The starting design is a nanobody (VHH) directed at RsfS, a ribosomal silencing factor from Spirochaetota.

Target sequence: MEKTVSLRDAAVQLGKLVQDHKGVDVVVLDVTGRNSWADYFVIATVTSGAHSRGLQKNIYEQLKALDLEIHPARRKLPDGDEWTLIDLGPVIVHLMTPMARGFYDLEKLWFGAPNLLAE

Starting nanobody: QVQLQESGGGLVQPGGSLRLSCAASGSISGLTIVGWYRQAPGKQREPVAISTGDSSPNYAEPVKGRFTISRDNAQNKVYLQMNSLKPEDTAVYYCWLFDLQIAYDSWGQGTQVTVSS

This is the structural model for those sequences.
Amino acid sequence: MEKTVSLRDAAVQLGKLVQDHKGVDVVVLDVTGRNSWADYFVIATVTSGAHSRGLQKNIYEQLKALDLEIHPARRKLPDGDEWTLIDLGPVIVHLMTPMARGFYDLEKLWFGAPNLLAE
Amino acid sequence: QVQLQESGGGLVQPGGSLRLSCAASGSISGLTIVGWYRQAPGKQREPVAISTGDSSPNYAEPVKGRFTISRDNAQNKVYLQMNSLKPEDTAVYYCWLFDLQIAYDSWGQGTQVTVSS
């Protein structure tokens, strides 16, 4: 019997991978039922553009193992490395500098959504 | 995809005021971040004001206290009230919208604001 990785488990594993690679204040939000097509948000603070690019590389290397694939998003986020969005279909990853995370305040939109990394 | 159209730009003297409007072709919801960016000649596009849901807006430091973003979700409109305008505010101003449900953003075509004597 082959075990498949659920979307929930994949999102949690991505959050832990980001933590292991020094992402700060990592959350994995379960927005199932609050959204038309994305189910999970992984949000983390990065310390530099180089840190963000390193995390992106580590995430990309794990996608096949997590049964995820990158979707070429039709988005043009402002300002280079300060806010990176990785569209994995039902899982969306946001890597943000501290200034960008406070300025755009994305997490307020899902107040009350469970954080799957909370103890 | 939501289409955005700005209006209300123009030529104004230092110390004057303008109100920019942005009409969206689709619904603006509580899961939509809206904002204004600007680009002066020879410079990179920079954020000016951001409204995220019903939280307090955020402003770039040079415009705090002078500019006010507001949104009318019922009419699918976003506004930027610009007071005490300075020559350094001269730029093309862009309306921006990001729909967090679909990880997708839209930009307007821009409206010119010129602050000159």

Residues are numbered sequentially along each chain, not by an antibody scheme. All structures and outcomes here are computed, so every statement about binding is a prediction rather than a measurement.

The nanobody lies against a largely hydrophobic surface. Its Pro47, Ile50 and Asn58 gather around the target's helical Phe103, while Leu31, Ile33 and Leu100 cover target Leu106, Leu109 and Trp110 between them. From CDR3, Phe98 reaches the target's strands at Trp83, Leu85 and His94. Binder Tyr37, Trp96 and Trp107 rest on target Pro78 in a neighboring loop. This design is the first incumbent, the running best against which each trial is compared.

## Trial 1: position 31

The CDR1 substitution p.Leu31Ile is predicted to leave binding essentially unchanged. Leucine rests on target Trp110, whereas the β-branched isoleucine makes no consistent contact, suggesting that this contact contributes little in the starting design. Leu31 stays.

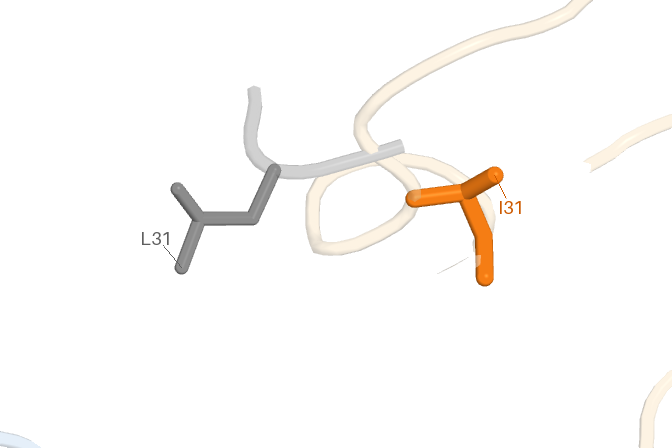
Close-up of p.Leu31Ile, the old binder overlaid on the new pose, with the old side chain gray, the new one orange and no target residue (blue in other close-ups) near enough to draw. These views use one predicted model apiece and draw its polar contacts as dashes; the text follows the consensus of the predictions, so the two can differ.

## Trial 2: positions 30, 50 and 102

Together, p.Gly30His + p.Ile50Tyr + p.Ile102Tyr are predicted to destabilize the complex severely. In the incumbent, Ile50 sits against target Phe103 and Tyr104, while Gly30 and Ile102 only graze target Leu109 and Trp37, respectively. The variant cannot be placed reliably, so its contacts cannot show which enlargement is responsible. None is kept.

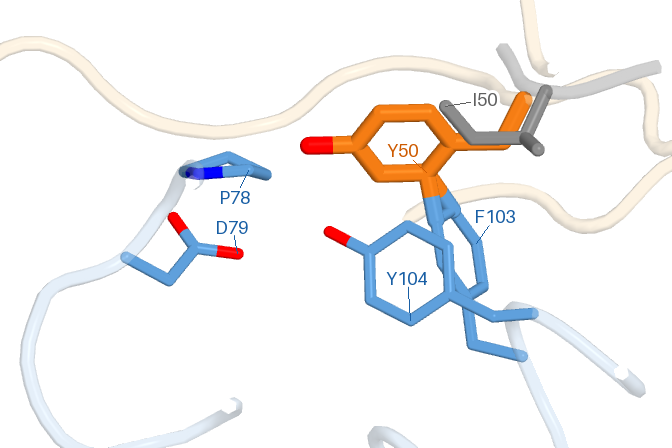
The p.Ile50Tyr site, with target Pro78, Asp79, Phe103 and Tyr104.

## Trial 3: position 50

On its own, p.Ile50Tyr is predicted to weaken binding sharply, again without a trustworthy pose. This CDR2 substitution is therefore enough to account for the previous result. Isoleucine fits against the rings of target Phe103 and Tyr104, probably with too little room for a long, rigid phenol. Ile50 remains.

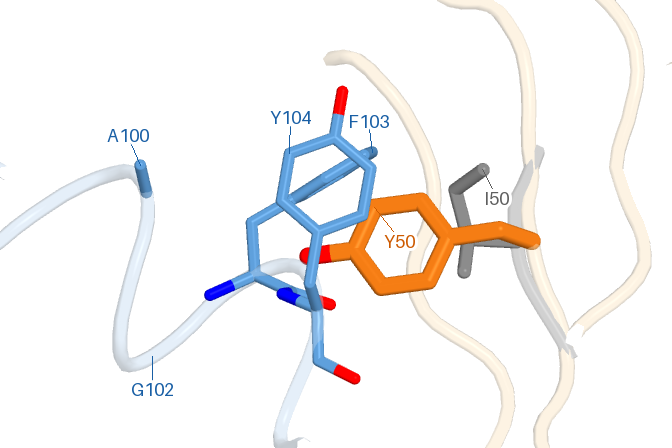
The p.Ile50Tyr variant overlaid on the earlier pose, beside target Ala100, Gly102, Phe103 and Tyr104.

## Trial 4: positions 53, 100 and 102

With p.Gly53Arg + p.Leu100Phe + p.Ile102Tyr, the nanobody is predicted to bind much more tightly. In CDR3, Leu100 reaches only target Leu109 and Trp110; Phe100 keeps both and adds Trp37, Phe41, Trp83 and Leu106. A broad ring plausibly fills this aromatic-lined hollow better.

Binder Tyr102 lies on target Ser36, where isoleucine only brushed Trp37, and binder Gln101 gains a main-chain hydrogen bond with that serine. Binder Phe98 trades target Trp83 for Trp37, while Arg53, like glycine, hardly meets target Leu109. The contacts point toward CDR3, though no substitution is isolated. All three enter the new incumbent.

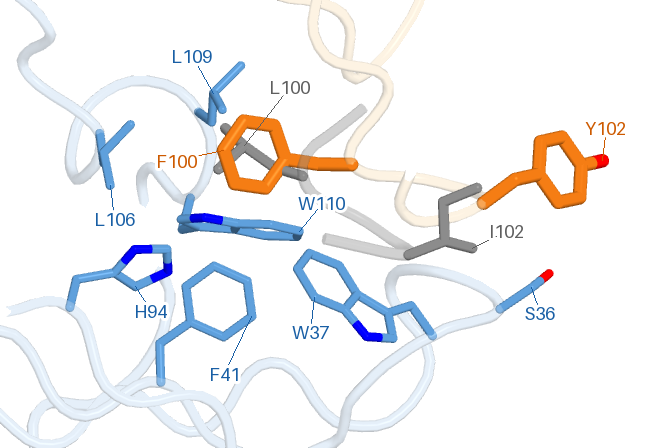
The p.Leu100Phe + p.Ile102Tyr sites, with target Ser36, Trp37, Phe41, His94, Leu106, Leu109 and Trp110.

## Trial 5: positions 31, 98 and 101

The combination p.Leu31Phe + p.Phe98Leu + p.Gln101Arg is predicted to destabilize the complex greatly. It alters three contacting residues: Leu31 on target Trp110, Phe98 on target Trp37, Leu77 and Leu85, and Gln101, which touches target Asn35 and hydrogen-bonds to Ser36. No dependable pose emerges, so the cause stays unresolved and the incumbent stands.

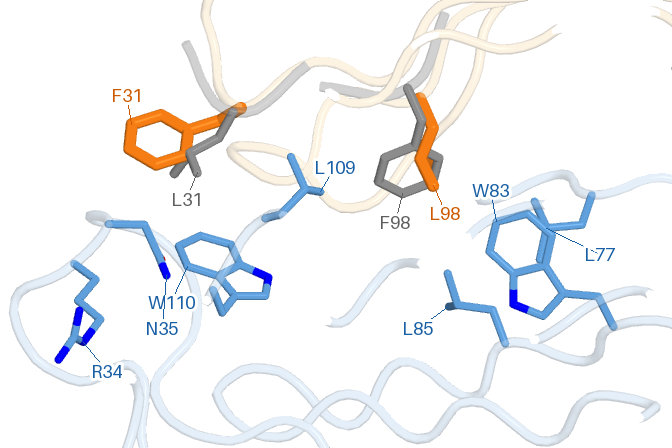
The p.Leu31Phe + p.Phe98Leu sites, with target Asn35, Leu77, Trp83, Leu85, Leu109 and Trp110.

## Trial 6: position 58

In CDR2, p.Asn58Leu is predicted to weaken binding drastically. Asparagine both leans on target Phe103 and hydrogen-bonds to its backbone. Leucine is similar in size but has no polar group to make that bond, a likely reason for the loss, although the variant's pose is too uncertain to confirm it. Asn58 is retained.

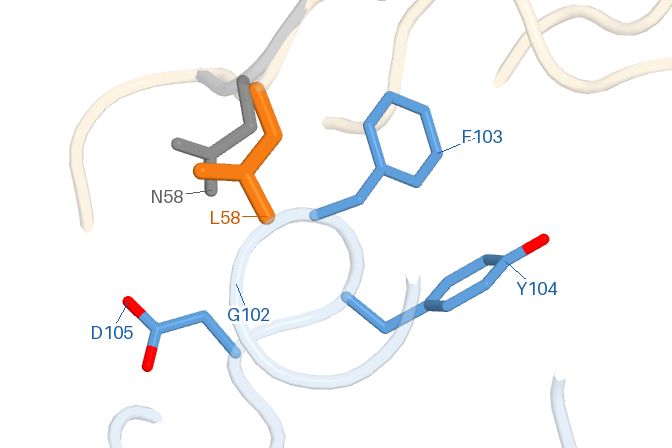
The p.Asn58Leu variant overlaid on the earlier pose, beside target Gly102, Phe103, Tyr104 and Asp105.

## Trial 7: position 58

The p.Asn58Tyr variant is predicted to bind far more weakly, and it too lacks a credible pose. Tyrosine can hydrogen-bond, but its hydroxyl lies much farther out than asparagine's amide. Both replacements suggest that the backbone of target Phe103 needs a short polar partner. The incumbent is unchanged.

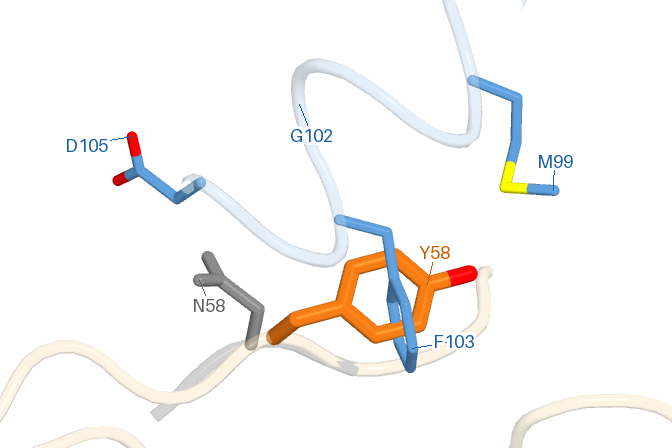
The p.Asn58Tyr variant overlaid on the earlier pose, beside target Met99, Gly102, Phe103 and Asp105.

## Trial 8: position 59

Next door, p.Tyr59Arg is predicted to destabilize the complex substantially. Both side chains only skim target Phe103, and binder Gln101 even gains a backbone hydrogen bond to target Ser36. The contacts do not explain the loss; tyrosine may support the nanobody's own structure around CDR2. It stays.

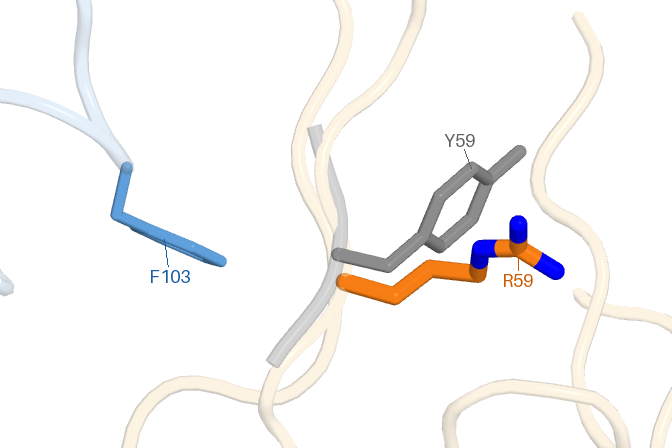
The p.Tyr59Arg site, with target Phe103.

## Trial 9: positions 59, 100 and 104

For p.Tyr59Trp + p.Phe100Leu + p.Tyr104Trp, the prediction is much weaker binding. Binder position 59 still just grazes target Phe103, and binder position 104 has no lasting contact with either ring. Leu100 holds target Leu106 and Leu109 but gives up Trp37, Phe41, Trp83 and Trp110, although binder Ile33 and Phe98 pick up Trp83.

An underfilled hollow is the most visible explanation, but the preceding trial shows that position 59 can matter without much contact. The set is discarded.

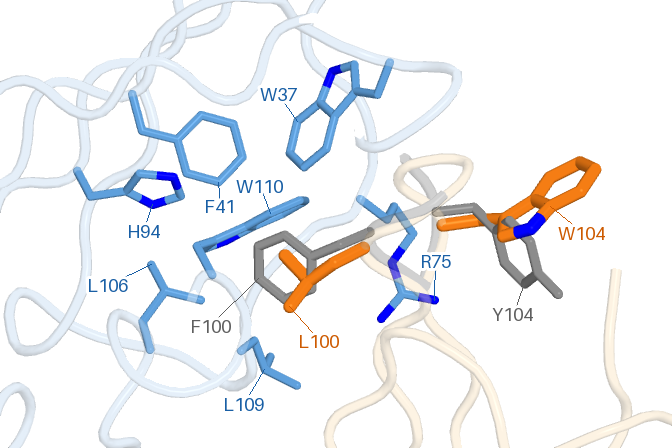
The p.Phe100Leu + p.Tyr104Trp sites, with target Trp37, Phe41, Arg75, His94, Leu106, Leu109 and Trp110.

## Trial 10: positions 53, 98 and 100

Introducing p.Arg53Ser + p.Phe98Leu + p.Phe100Leu is predicted to destabilize the complex markedly. Ser53 remains peripheral. Leu98 touches target Trp83 instead of Trp37, Leu77 and Leu85, and Leu100 again reaches only target Leu106 and Leu109.

The rest of CDR3 shifts: Gln101 loses its main-chain bond with target Ser36 and meets Trp37, Tyr102 leaves Ser36, and Ala103 moves from Trp37 to Leu85. The two rings may thus position the loop as well as fill space. The incumbent holds.

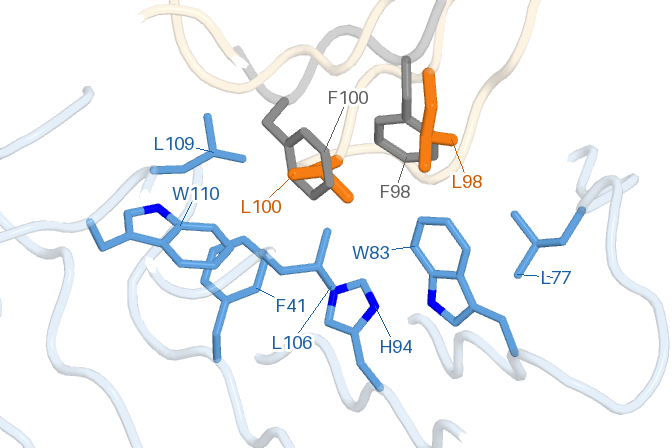
The p.Phe98Leu + p.Phe100Leu sites, with target Phe41, Leu77, Trp83, His94, Leu106, Leu109 and Trp110.

## Trial 11: position 53

The reversion p.Arg53Gly is predicted to strengthen binding. Neither residue does more than brush target Leu109, but binder Ile33 gains contact with target Leu106. Glycine may let CDR2 adopt a more comfortable conformation, though the contacts offer little evidence. This variant becomes the incumbent, and it indicates that the gain in trial 4 comes from the CDR3 pair.

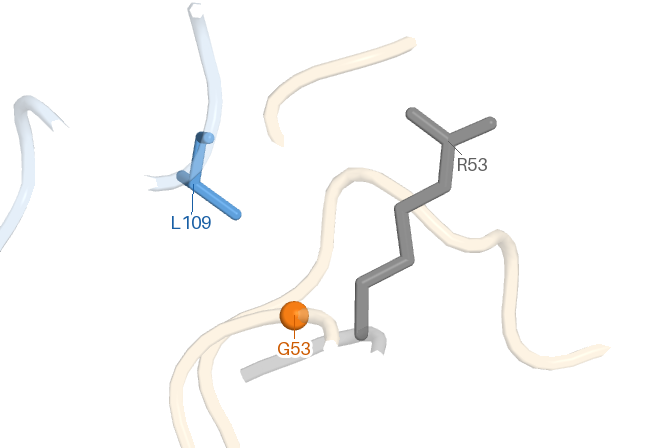
The p.Arg53Gly site, with target Leu109.

## Trial 12: position 103

With p.Ala103Leu in CDR3, the complex is predicted to be less stable. Both residues hydrogen-bond through their backbone to target Arg75, but leucine contacts target Ile92 in place of Trp37. Binder Phe98 exchanges target Trp37 and Arg75 for Trp83, and binder Leu31 loses target Leu109. The extra bulk seems to nudge the loop out of its seat, so alanine is kept.

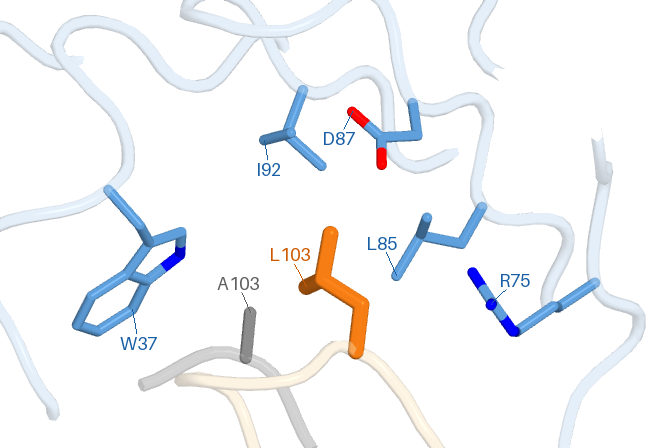
The p.Ala103Leu site, with target Trp37, Arg75, Leu85, Asp87 and Ile92.

## Trial 13: positions 31, 55 and 100

The variant carrying p.Leu31Ile + p.Ser55Ala + p.Phe100Trp is predicted to bind far more weakly. Ile31 keeps target Trp110 but loses Asn35 and Leu109, while Ala55 touches target Lys108 as serine does. Trp100 retains all of phenylalanine's partners, adding target Leu85, His94 and a backbone hydrogen bond to Trp37.

Elsewhere, binder Thr52 gains target Asp105, binder Ile33 leaves target Leu106, and Gln101's side-chain bond to target Ser36 gives way to a backbone one. The indole may overfill the hollow despite its extra contacts, but the other substitutions could contribute. None is adopted.

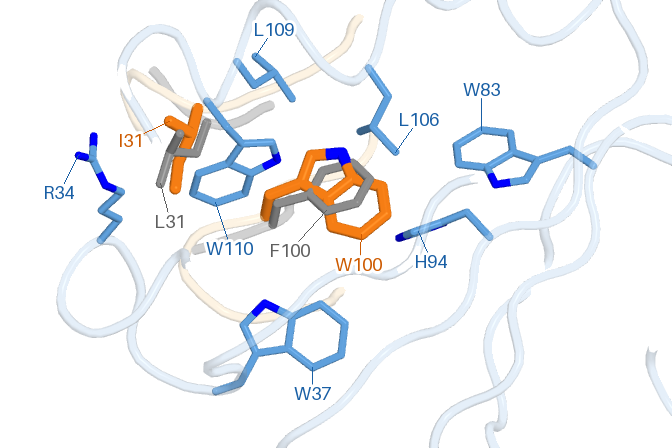
The p.Leu31Ile + p.Phe100Trp sites, with target Arg34, Trp37, Trp83, His94, Leu106, Leu109 and Trp110.

## Trial 14: position 105

At the end of CDR3, p.Asp105Glu is predicted to weaken binding. Aspartate only skirts target Arg75, whereas the longer glutamate lies against Lys76. Binder Tyr37 and Trp96 both lose target Pro78, and binder Phe98 shifts from Arg75 onto Pro78. With the charge unchanged, the added length probably disturbs the fit of this target loop. The binder keeps Asp105.

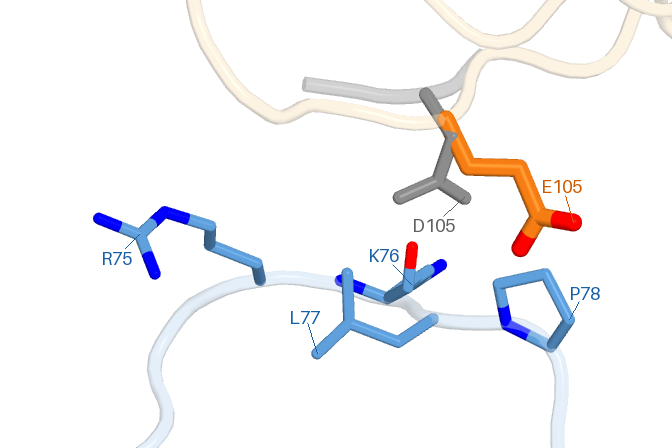
The p.Asp105Glu site, with target Arg75, Lys76, Leu77 and Pro78.

## Trial 15: positions 33, 53 and 98

A large predicted destabilization follows p.Ile33Leu + p.Gly53Ser + p.Phe98Tyr. Leu33 adds target Trp83 to Leu106 and Leu109, and Ser53 stays marginal. Tyr98 keeps only target Leu77, losing Trp37, Arg75 and Leu85, perhaps because its hydroxyl suits this mostly nonpolar spot poorly.

Hydrogen bonds also disappear from binder Thr52 and Asn58 to the backbones of target Tyr104 and Gly102, respectively, and Gln101 again swaps its side-chain bond to target Ser36 for a backbone one. The loss cannot be assigned to one substitution, and the incumbent remains.

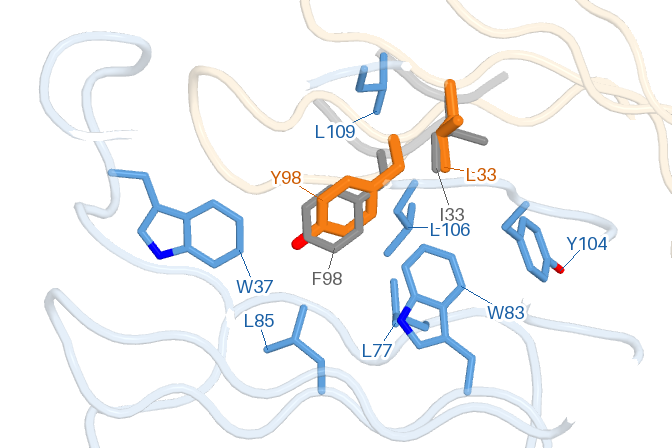
The p.Ile33Leu + p.Phe98Tyr sites, with target Trp37, Leu77, Trp83, Leu85, Tyr104, Leu106 and Leu109.

## Trial 16: position 101

The CDR3 substitution p.Gln101Pro is predicted to weaken binding greatly. Glutamine touches target Asn35 and bonds to Ser36 through both main chain and side chain; proline merely rests on Trp37. Proline has no hydrogen-bond donor and constrains the backbone, which probably breaks this pairing. Farther away, binder Leu31, Ile33 and Asn58 lose target Leu109, Leu106 and Gly102, respectively. Gln101 stays.

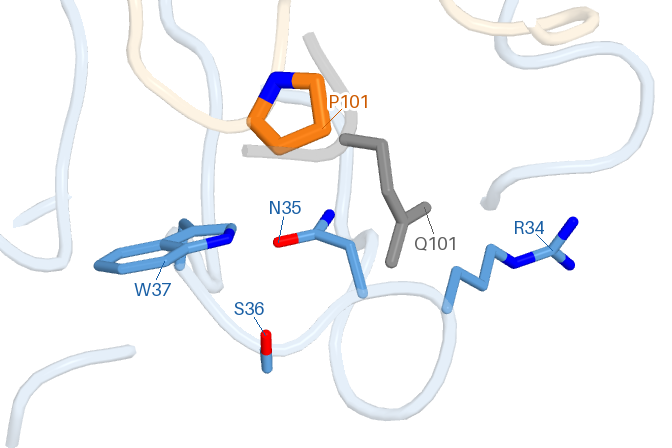
The p.Gln101Pro site, with target Arg34, Asn35, Ser36 and Trp37.

## The design and its target

The best design overall is the incumbent from trial 11, which differs from the start by p.Leu100Phe + p.Ile102Tyr. It has a confidently modelled interface and is predicted to bind much more tightly than the starting nanobody.

Final sequence: QVQLQESGGGLVQPGGSLRLSCAASGSISGLTIVGWYRQAPGKQREPVAISTGDSSPNYAEPVKGRFTISRDNAQNKVYLQMNSLKPEDTAVYYCWLFDFQYAYDSWGQGTQVTVSS

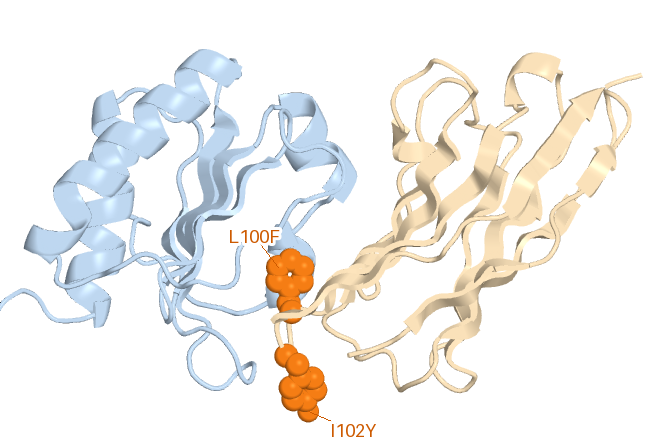
The whole final complex, with the target pale blue, the binder pale orange and the side chains that differ from the start as orange spheres.

The predictions favor phenylalanine at binder position 100, in the hollow formed by target Trp37, Phe41, Trp83, Leu106, Leu109 and Trp110, and another at 98, against target Leu77 and Leu85. Every variant with another residue at either position fares much worse, though always alongside other substitutions. Next to these rings, the favored arrangement has binder Gln101 hydrogen-bonding to target Ser36, Tyr102 resting on that serine, and a small Ala103 against target Trp37.

Around target Phe103, the preference is for a compact aliphatic residue at binder position 50 and a short amide at 58. Binder Leu31 and Ile33 cover the nonpolar face of the target helix, while Tyr37, Trp96 and Trp107 cradle target Pro78. Binder Gly53, Tyr59 and Asp105 are worth keeping despite their scant contact. The predictions argue against extra bulk at binder positions 50, 103 and 105, leucine or tyrosine at 58, arginine at 53 or 59, and proline at 101.